# Side-chain chemistry at the interface of a minibinder and a Phytoplasma glycoprotease family protein

The site on this Phytoplasma glycoprotease family protein poses a problem of mixed chemistry. Its largely helical surface sets leucine, isoleucine, valine and methionine beside acidic and basic side chains, so a binder must cover nonpolar groups without stranding charges away from water.

Target sequence: MNHNQMKKYIILDTSAAFQLVTLIDDEKIISIQKNTKSRTFVENMIPLIDIVLKESNISLKELNGIIVGVGPGSFTGIKVAVLTAKMLASELSIPLYRISSLLLLSSGYSDVLLTPKVAINENSFYSLSLANNKVILPEKNYSSTFLKDFPNHLLITEKTFRLSPVQVFFYMQKVTEPHHLVPNYCIPYLNETMKERSNE

Starting sequence of the 75-residue minibinder: SIKERIDRVALDVVDDDGDDVDDDERERRISLTEFFLENIKLDDEDGSDVQDEDKDRAMAKMGLQLYKLLKKNLN

Predicted structure:
């Protein structure tokens, strides 16, 4: 059968101050489950998946792929999501896709200029900046002072995130060696990193 | 070590019913727990009540949860 009518994906992300599990059927979001209690991210990763599957009346066998936000963000949260995604993809023998958590959680915003960010502390953020869906400021740790030069800040929270499956598919990358996938904790850009650490 | 951590939590990886679990099922649960323990180093992000043993128990519980999810949904 060459005709694939509806592909089902589950998205896992625990990079920001909340834990997210989303089921996508084709280009539609079918179920979203969130957990904002950071001390429970480990113990709730699997239960949230179970709830999403039950709400959608979809079994694990029906999944065609797993999409995981790889950060940047909370180290423990990202590890939990990535390792769960790796194990599920392996057990189900289905593709694993990675995506920047900043691009994932801001994917539903259609602004021409956008600077999504996740707070590290009062004065620094994981961030990137977009112009026409292209990254013009690379993803890393930036000071609030440095980010003032980039427009349209979006502080990502459990209340501000927006998902677009079409944009997620555009940004996601298939993982060809799943056992080698590691979280993106913040790749330093030598010149930018040295400047950012000295500013605060 | 990983071996010591697995030995410490191995007795906590049991069925909720308390019934005997066959050796294959027990080995599967331990394998999933080992996978998480080998691949996750949980740091004290808050620095409060979190202990290494509590983290290891959380990983073992996660392994059991994953095993149950797979068993239930792959039948």
């Amino acid at each position: 059968m060459n005709h694939n009518q509806m592909k089902k994906y589950i998205i896992l992300d625990t990079s920001a101050a909340f834990q997210l599990v989303t089921l996508i059927d084709d280009e539609k979001i079918i179920s979203i489950q969130k957990n904002t209690k950071s001390r429970t991210f480990v113990e709730n990763m699997i239960p949230l998946i179970d709830i999403v599957l039950k709400e959608s009346n979809i079994s694990l066998k029906e999944l065609n792929g797993i999409i995981v936000g790889v950060g940047p963000g909370s180290f423990t949260g990202i590890k939990v999501a990535v390792l769960t995604a790796k194990m599920l993809a392996s057990e189900l023998s289905i593709p694993l896709y990675r995506i920047s958590s900043l691009l994932l959680l801001s994917s539903g915003y259609s602004d021409v200029l956008l600077t999504p960010k996740v707070a590290i502390n009062e004065n620094s953020f994981y961030s990137l900046s977009l112009a026409n869906n292209k990254v013009i400021l690379p993803e890393k740790n930036y000071s609030s002072t440095f980010l003032k030069d980039f427009p349209n800040h979006l502080l990502i929270t459990e209340k501000t995130f927006r998902l677009s499956p079409v944009q997620v598919f555009f940004y996601m990358q298939k993982v060809t060696e799943p056992h080698h996938l590691v979280p993106n904790y913040c790749i330093p850009y030598l010149n930018e990193t040295m400047k950012e650490r000295s500013n605060e | 070590s990983i071996k010591e951590r697995i030995d410490r939590v191995a007795l906590d990886v049991v069925d909720d019913d308390g019934d005997d679990v066959d050796d294959d099922e027990r080995e599967r649960r331990i394998s999933l727990t080992e996978f998480f323990l080998e691949n996750i180093k949980l740091d004290d992000e808050d620095g409060s009540d979190v202990q290494d043993e509590d983290k290891d128990r959380a990983m073992a519980k996660m392994g059991l949860q994953l095993y149950k999810l797979l068993k239930k949904n792959l039948n």

The variants form a ranked series in which each round applies one or more swaps to the working design, the best binder so far. All structures and outcomes are computed predictions, and none has been confirmed by experiment. Swaps always refer to the binder, and target residues are identified as such.

## Round 1: L32P

Proline replaces L32, which rests against target M87 from the binder's second helix. The swap is predicted to weaken binding and is dropped. No reliable placement of the binder emerges, plausibly because proline lacks a backbone amide hydrogen and disrupts the helix.

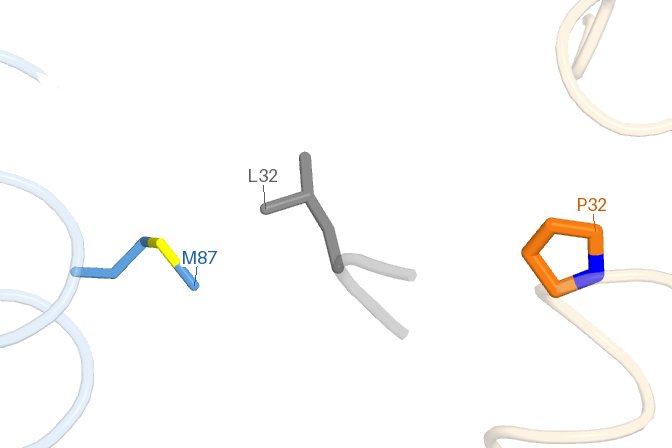
L32P overlaid on the earlier pose near target M87, with the old side chain gray, the new one orange and target residues blue. Only one of the repeated predictions is pictured each time, with dashes for its possible hydrogen bonds; the discussion ignores those that don't recur across predictions.

## Round 2: F36N+L42K+V50I

In helix 2, F36 contacts target L83, while L42 and the loop residue V50 have no stable partner. Changing them to asparagine, lysine and isoleucine is computed to be unfavorable, so the working design stands. The variant's position on the target is uncertain. Loss of the nonpolar ring may contribute, but the three swaps cannot be separated.

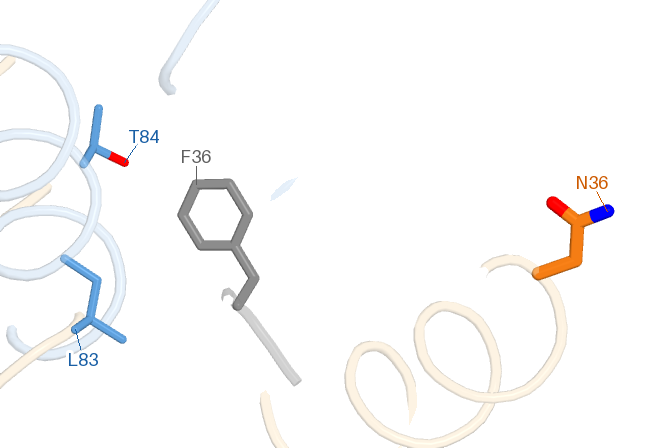
F36N overlaid on the earlier pose, beside target L83 and T84.

## Round 3: M59W

Tryptophan takes the place of M59, a helix 3 residue touching target V42. The modelled interface improves, and the swap is kept. W59 retains target V42 and reaches target K79, V80 and L83. The broad aromatic surface probably covers this patch better, outweighing contacts lost by binder R28, L32 and N39.

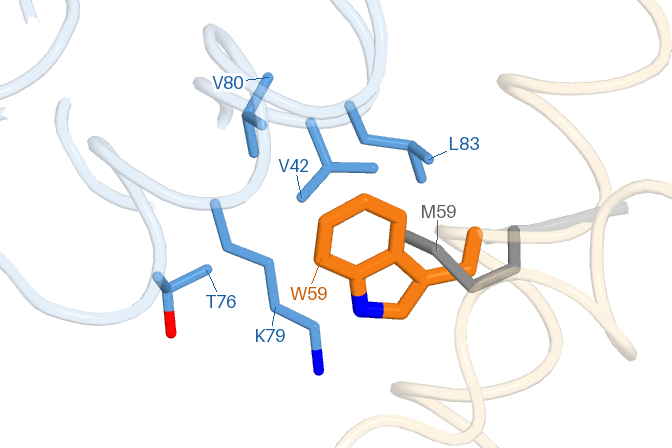
M59W among target V42, K79, V80 and L83.

## Round 4: N73Y

N73, near the end of helix 3, lies against target L60 and is swapped for tyrosine. Predicted binding is essentially unchanged, and the variant is set aside. Y73 hydrogen-bonds to target D50 and contacts target L53, S59 and L60, so additional contacts alone do not guarantee a gain.

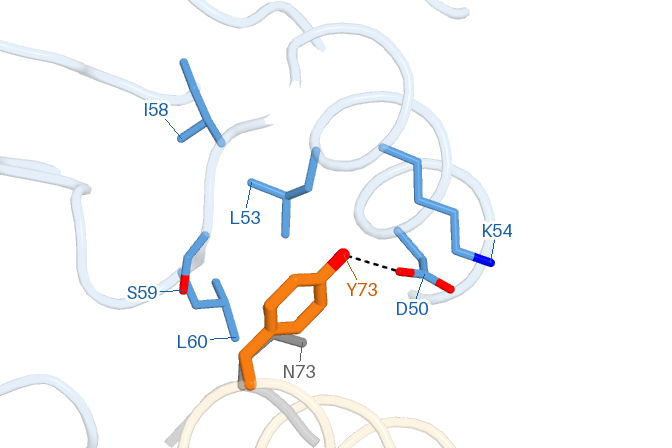
N73Y near target D50, L53, S59 and L60, with the old binder overlaid on the new pose.

## Round 5: L42D+N73Y+L74D

The same tyrosine swap now accompanies two aspartates, replacing L42, which grazes target K79, and L74, which grazes target K61 and L92. The combination is predicted to strengthen binding, and all three carry forward. Y73 repeats its contacts, D74 forms a salt bridge with target K61, and D42 finds no lasting partner. Tyrosine alone makes no difference, which suggests a part for at least one aspartate, perhaps together with it.

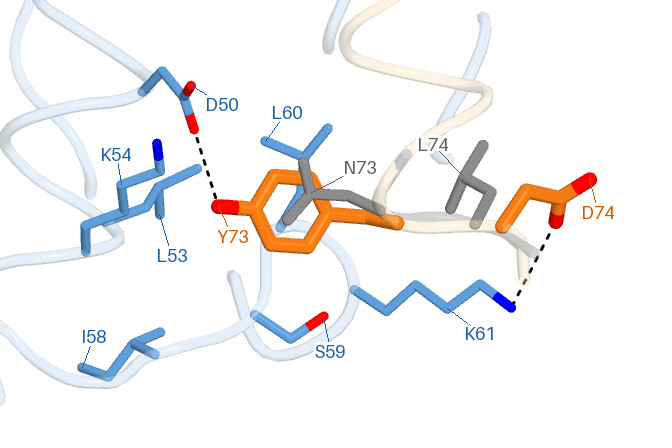
N73Y+L74D with target D50, L53, L60 and K61.

## Round 6: D43I

Binder D43, at the end of helix 2, leans on target K79. With isoleucine there, the modelled interface holds level, and aspartate stays. I43 meets target L83 and P183, but binder N39 loses target L83, so the changes may cancel.

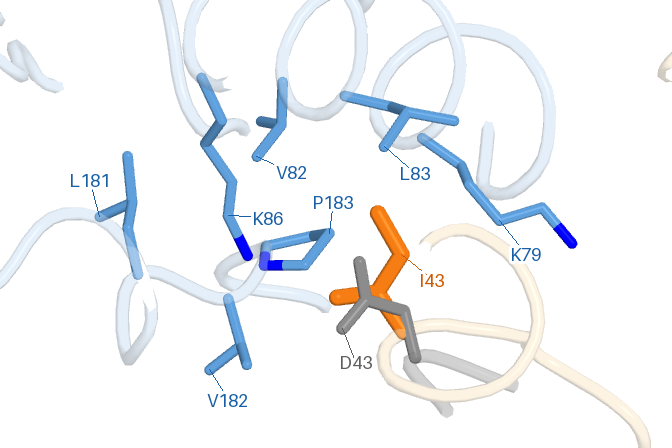
D43I near target K79, L83, V182 and P183.

## Round 7: F35K

Lysine replaces F35, a helix 2 residue lying on target M87. This swap is computed to be favorable and joins the working design. K35 preserves that contact and adds a salt bridge to target E91. Lysine seems to suit this boundary, offering methylene groups to the methionine and a positive tip to the glutamate.

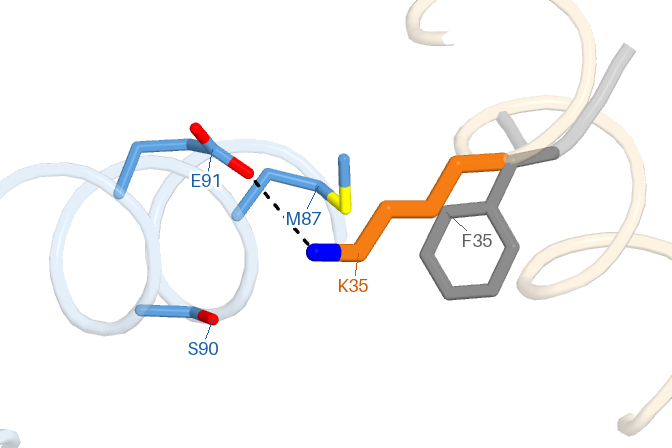
F35K beside target M87, S90 and E91.

## Round 8: D42L+D43I

Two adjacent aspartates become leucine and isoleucine: D42 has no regular partner, and D43 now only brushes target V182. The modelled interface improves, and both swaps are retained. L42 contacts target H179, while I43 nestles among target K79, L83, V182 and P183 and makes a backbone hydrogen bond to target Y185. Binder D44 also pairs with target K79. Given the neutral result of D43I in round 6, the gain probably requires L42, alone or in cooperation with I43.

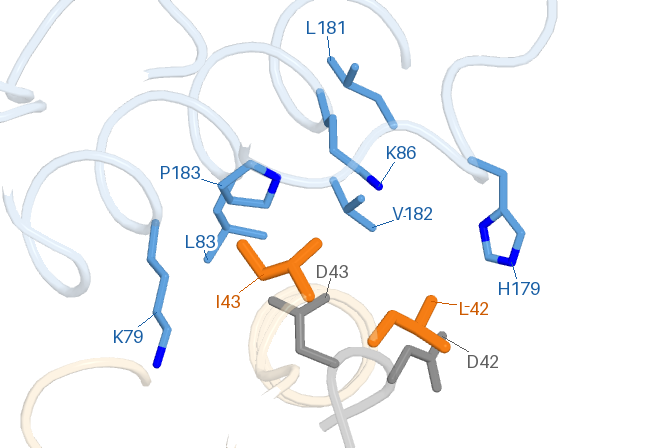
D42L+D43I with target K79, L83, H179, V182 and P183.

## Round 9: D56L+D74L

Leucines replace two aspartates of helix 3: D56, which has no stable contact, and D74, which pairs with target K61. Binding is predicted to strengthen, and the working design takes both. L74 trades the salt bridge for packing against target K61 and L92, and L56 remains off the interface. Elsewhere, binder E45 gains target F75 and K79, and binder M62 gains target V80. The benefit could be local or indirect, and neither swap can be credited alone.

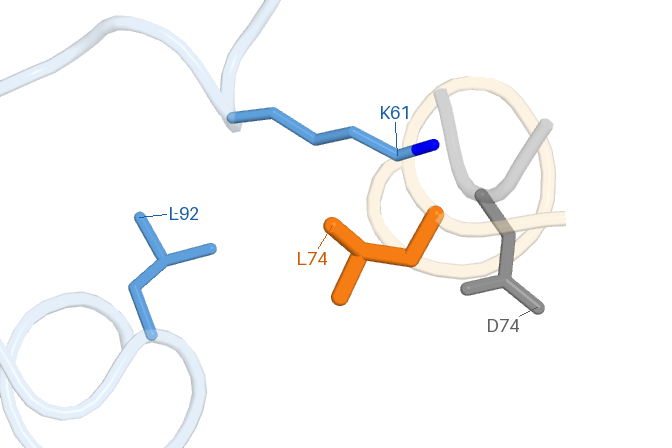
D74L next to target K61 and L92.

## Round 10: L11E

L11, in helix 1, makes no sustained contact with the target. Swapping it for glutamate is computed to be neutral, and leucine remains. E11 likewise has no partner, which probably explains the indifference.

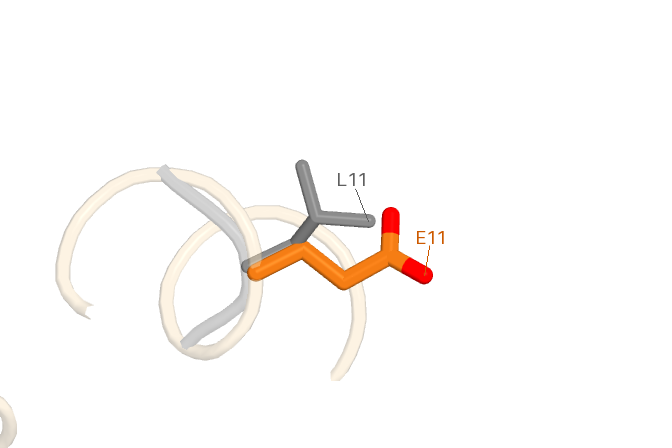
L11E, with no target residue near enough to draw.

## Round 11: L69Y

Tyrosine replaces L69, which projects from helix 3 among target I46, I49, D50 and L60. The modelled interface deteriorates, and the swap is discarded. Y69 hydrogen-bonds to target D50 but loses target I49, while binder K72 loses its salt bridge to target D50 and binder Y73 leaves target L53. The larger, polar-tipped ring appears to fit poorly and disturb its neighbors.

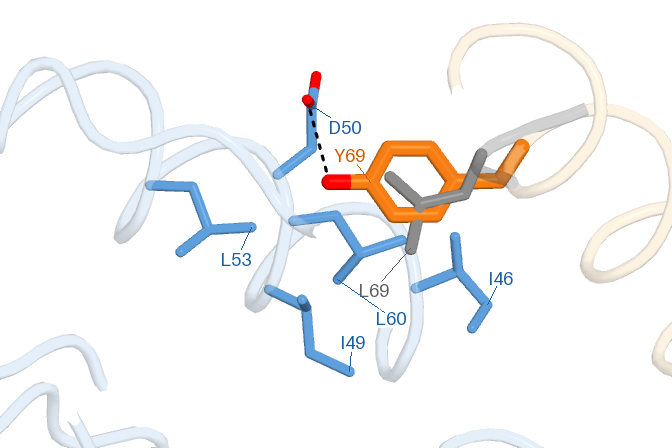
L69Y among target I46, I49, D50 and L60.

## Round 12: K72N

K72 pairs with target D50 but also sits near the like charge of target K54. Asparagine in its place leaves predicted binding about the same and is not adopted. N72 has no persistent contact, so an attraction and a repulsion may have been removed together.

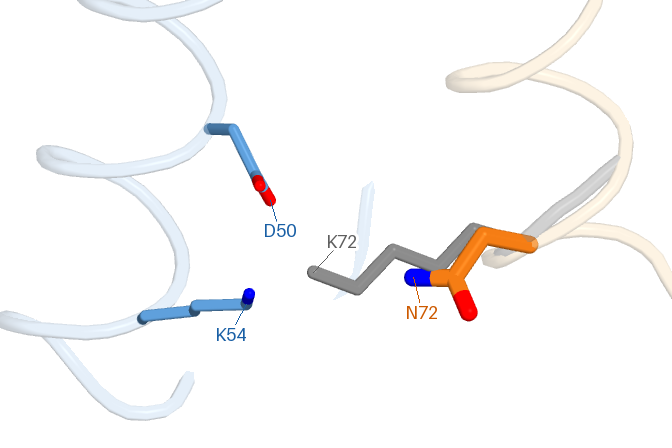
K72N near target D50 and K54.

## Round 13: W59F

Phenylalanine replaces W59, which spans target V42, K79, V80 and L83. The computed effect is negligible, and tryptophan stays. F59 still bridges target V42 and L83, suggesting that a smaller ring provides the coverage that matters.

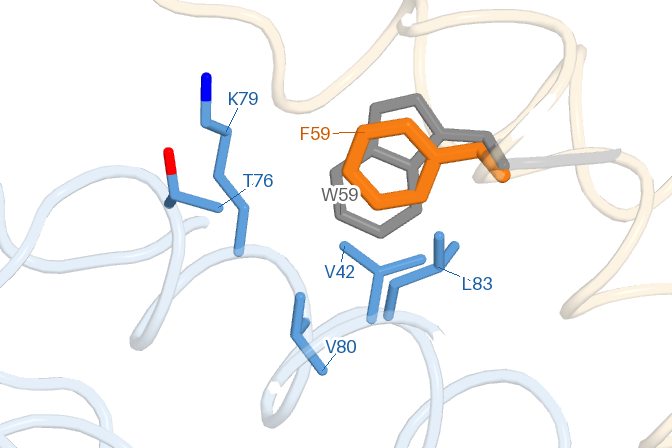
W59F with target V42, K79, V80 and L83.

## Round 14: E45W+L69N

The loop residue E45, which touches target F75, Y185 and L190 and pairs with target K79, becomes tryptophan. L69, seated among target I46, I49, D50 and L60, becomes asparagine. Together they are predicted to weaken binding greatly, and neither is kept. W45 lies against target Y185 and I187, N69 retains only target I46, and binder Q65 and K72 lose their polar links. Underfilling the nonpolar patch at position 69 is a plausible cause, although that swap is not isolated.

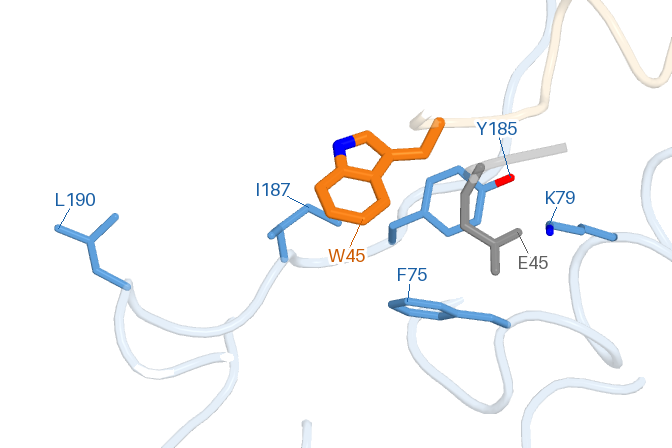
E45W near target F75, K79, Y185, I187 and L190.

## Round 15: E45P+V50F

E45, with those same partners, now becomes proline, and the unengaged loop residue V50 becomes phenylalanine. The modelled interface neither improves nor deteriorates, leaving the working design as it is. P45 contacts target Y185, L190 and M194, with a backbone hydrogen bond to target R197, while F50 finds no partner. The loop seems able to exchange one set of contacts for another.

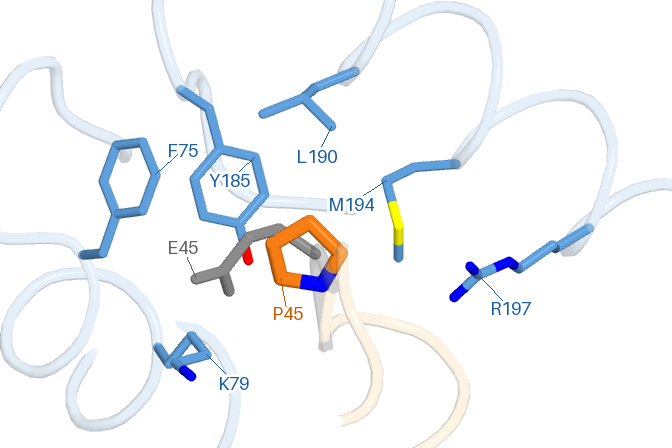
E45P with target K79, Y185, L190, M194 and R197.

## Round 16: I40L

I40, in helix 2, rests on target L83 and is swapped for its isomer leucine. The change is computed to be favorable and is carried forward. L40 touches the same residue, and binder M62 loses target V80, so the contacts do not explain the gain. Leucine's greater helix propensity or different branching may be responsible.

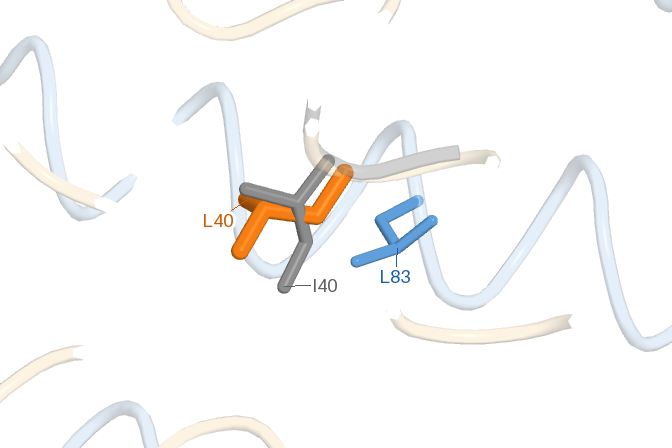
I40L beside target L83.

## Round 17: M62D

Aspartate replaces M62, which lies against target V42 and M45 from helix 3. The modelled interface deteriorates sharply, and methionine is retained. D62 touches only target V42, and the binder adopts a different pose. The likely cause is the cost of placing a short, charged side chain on a nonpolar surface.

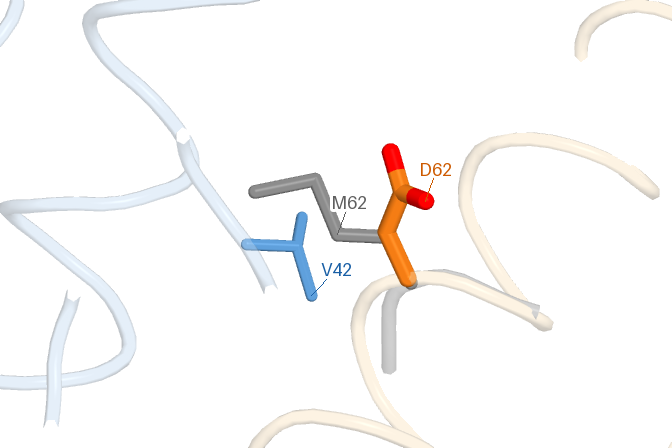
M62D near target V42, with the old binder overlaid on the new pose.

## Round 18: W59F

Phenylalanine again replaces W59, which still covers target V42, K79, V80 and L83, now with binder L40 present. Predicted binding shows no clear change, and tryptophan remains. F59 keeps all these partners except target K79, and binder M62 regains target V80, consistent with either ring serving here.

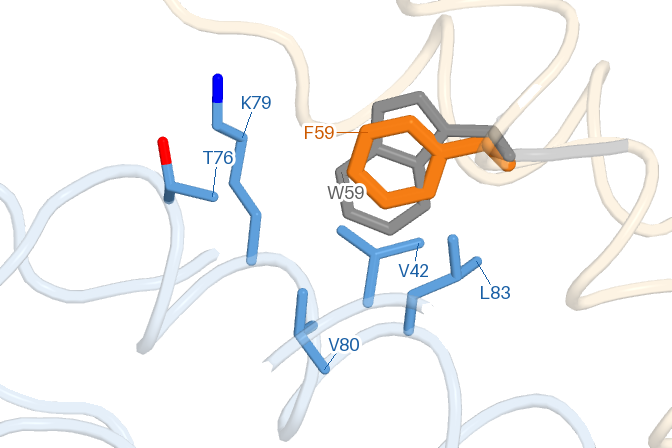
W59F among target V42, T76, K79, V80 and L83.

## The final design and what the target favors

The best design overall is that of round 16, carrying F35K+I40L+D43I+D56L+M59W+N73Y, with positions 42 and 74 back at their starting leucines. It is predicted to bind far better than the start, and its interface is modelled with confidence.

Final sequence: SIKERIDRVALDVVDDDGDDVDDDERERRISLTEKFLENLKLIDEDGSDVQDEDKLRAWAKMGLQLYKLLKKYLN

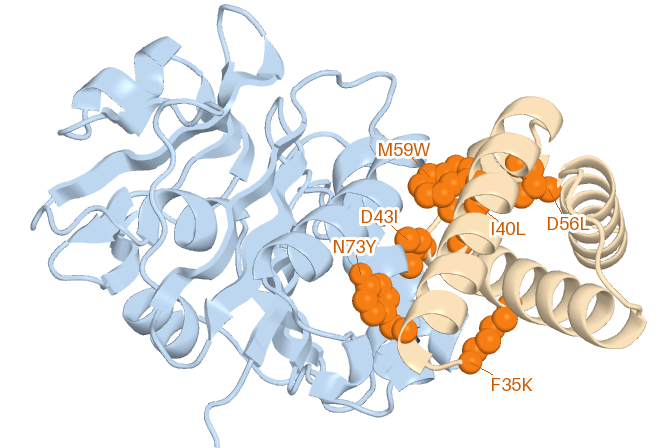
The final complex, with the target pale blue, the binder pale orange and side chains that differ from the start as orange spheres.

The predictions favor a nonpolar face on helix 3. This means an aromatic ring at position 59 spanning target V42 and L83, methionine at 62 against target V42 and M45, and leucine at 69 among target I46, I49 and L60. Binder L66 and Q65 add packing and a hydrogen bond, though neither is varied. On helix 2, the predictions favor leucine at 40 and the nonpolar pair L42 and I43, with F36 retained beside target L83. Charge is favored at position 35, where lysine both covers target M87 and reaches target E91.

Binder positions 11, 45 and 72 appear more tolerant, and the contributions of L56, Y73 and L74 remain unresolved. The predictions argue against proline within helix 2, aspartate at 62, tyrosine at 69 and, less certainly, small polar residues at 36 or 69.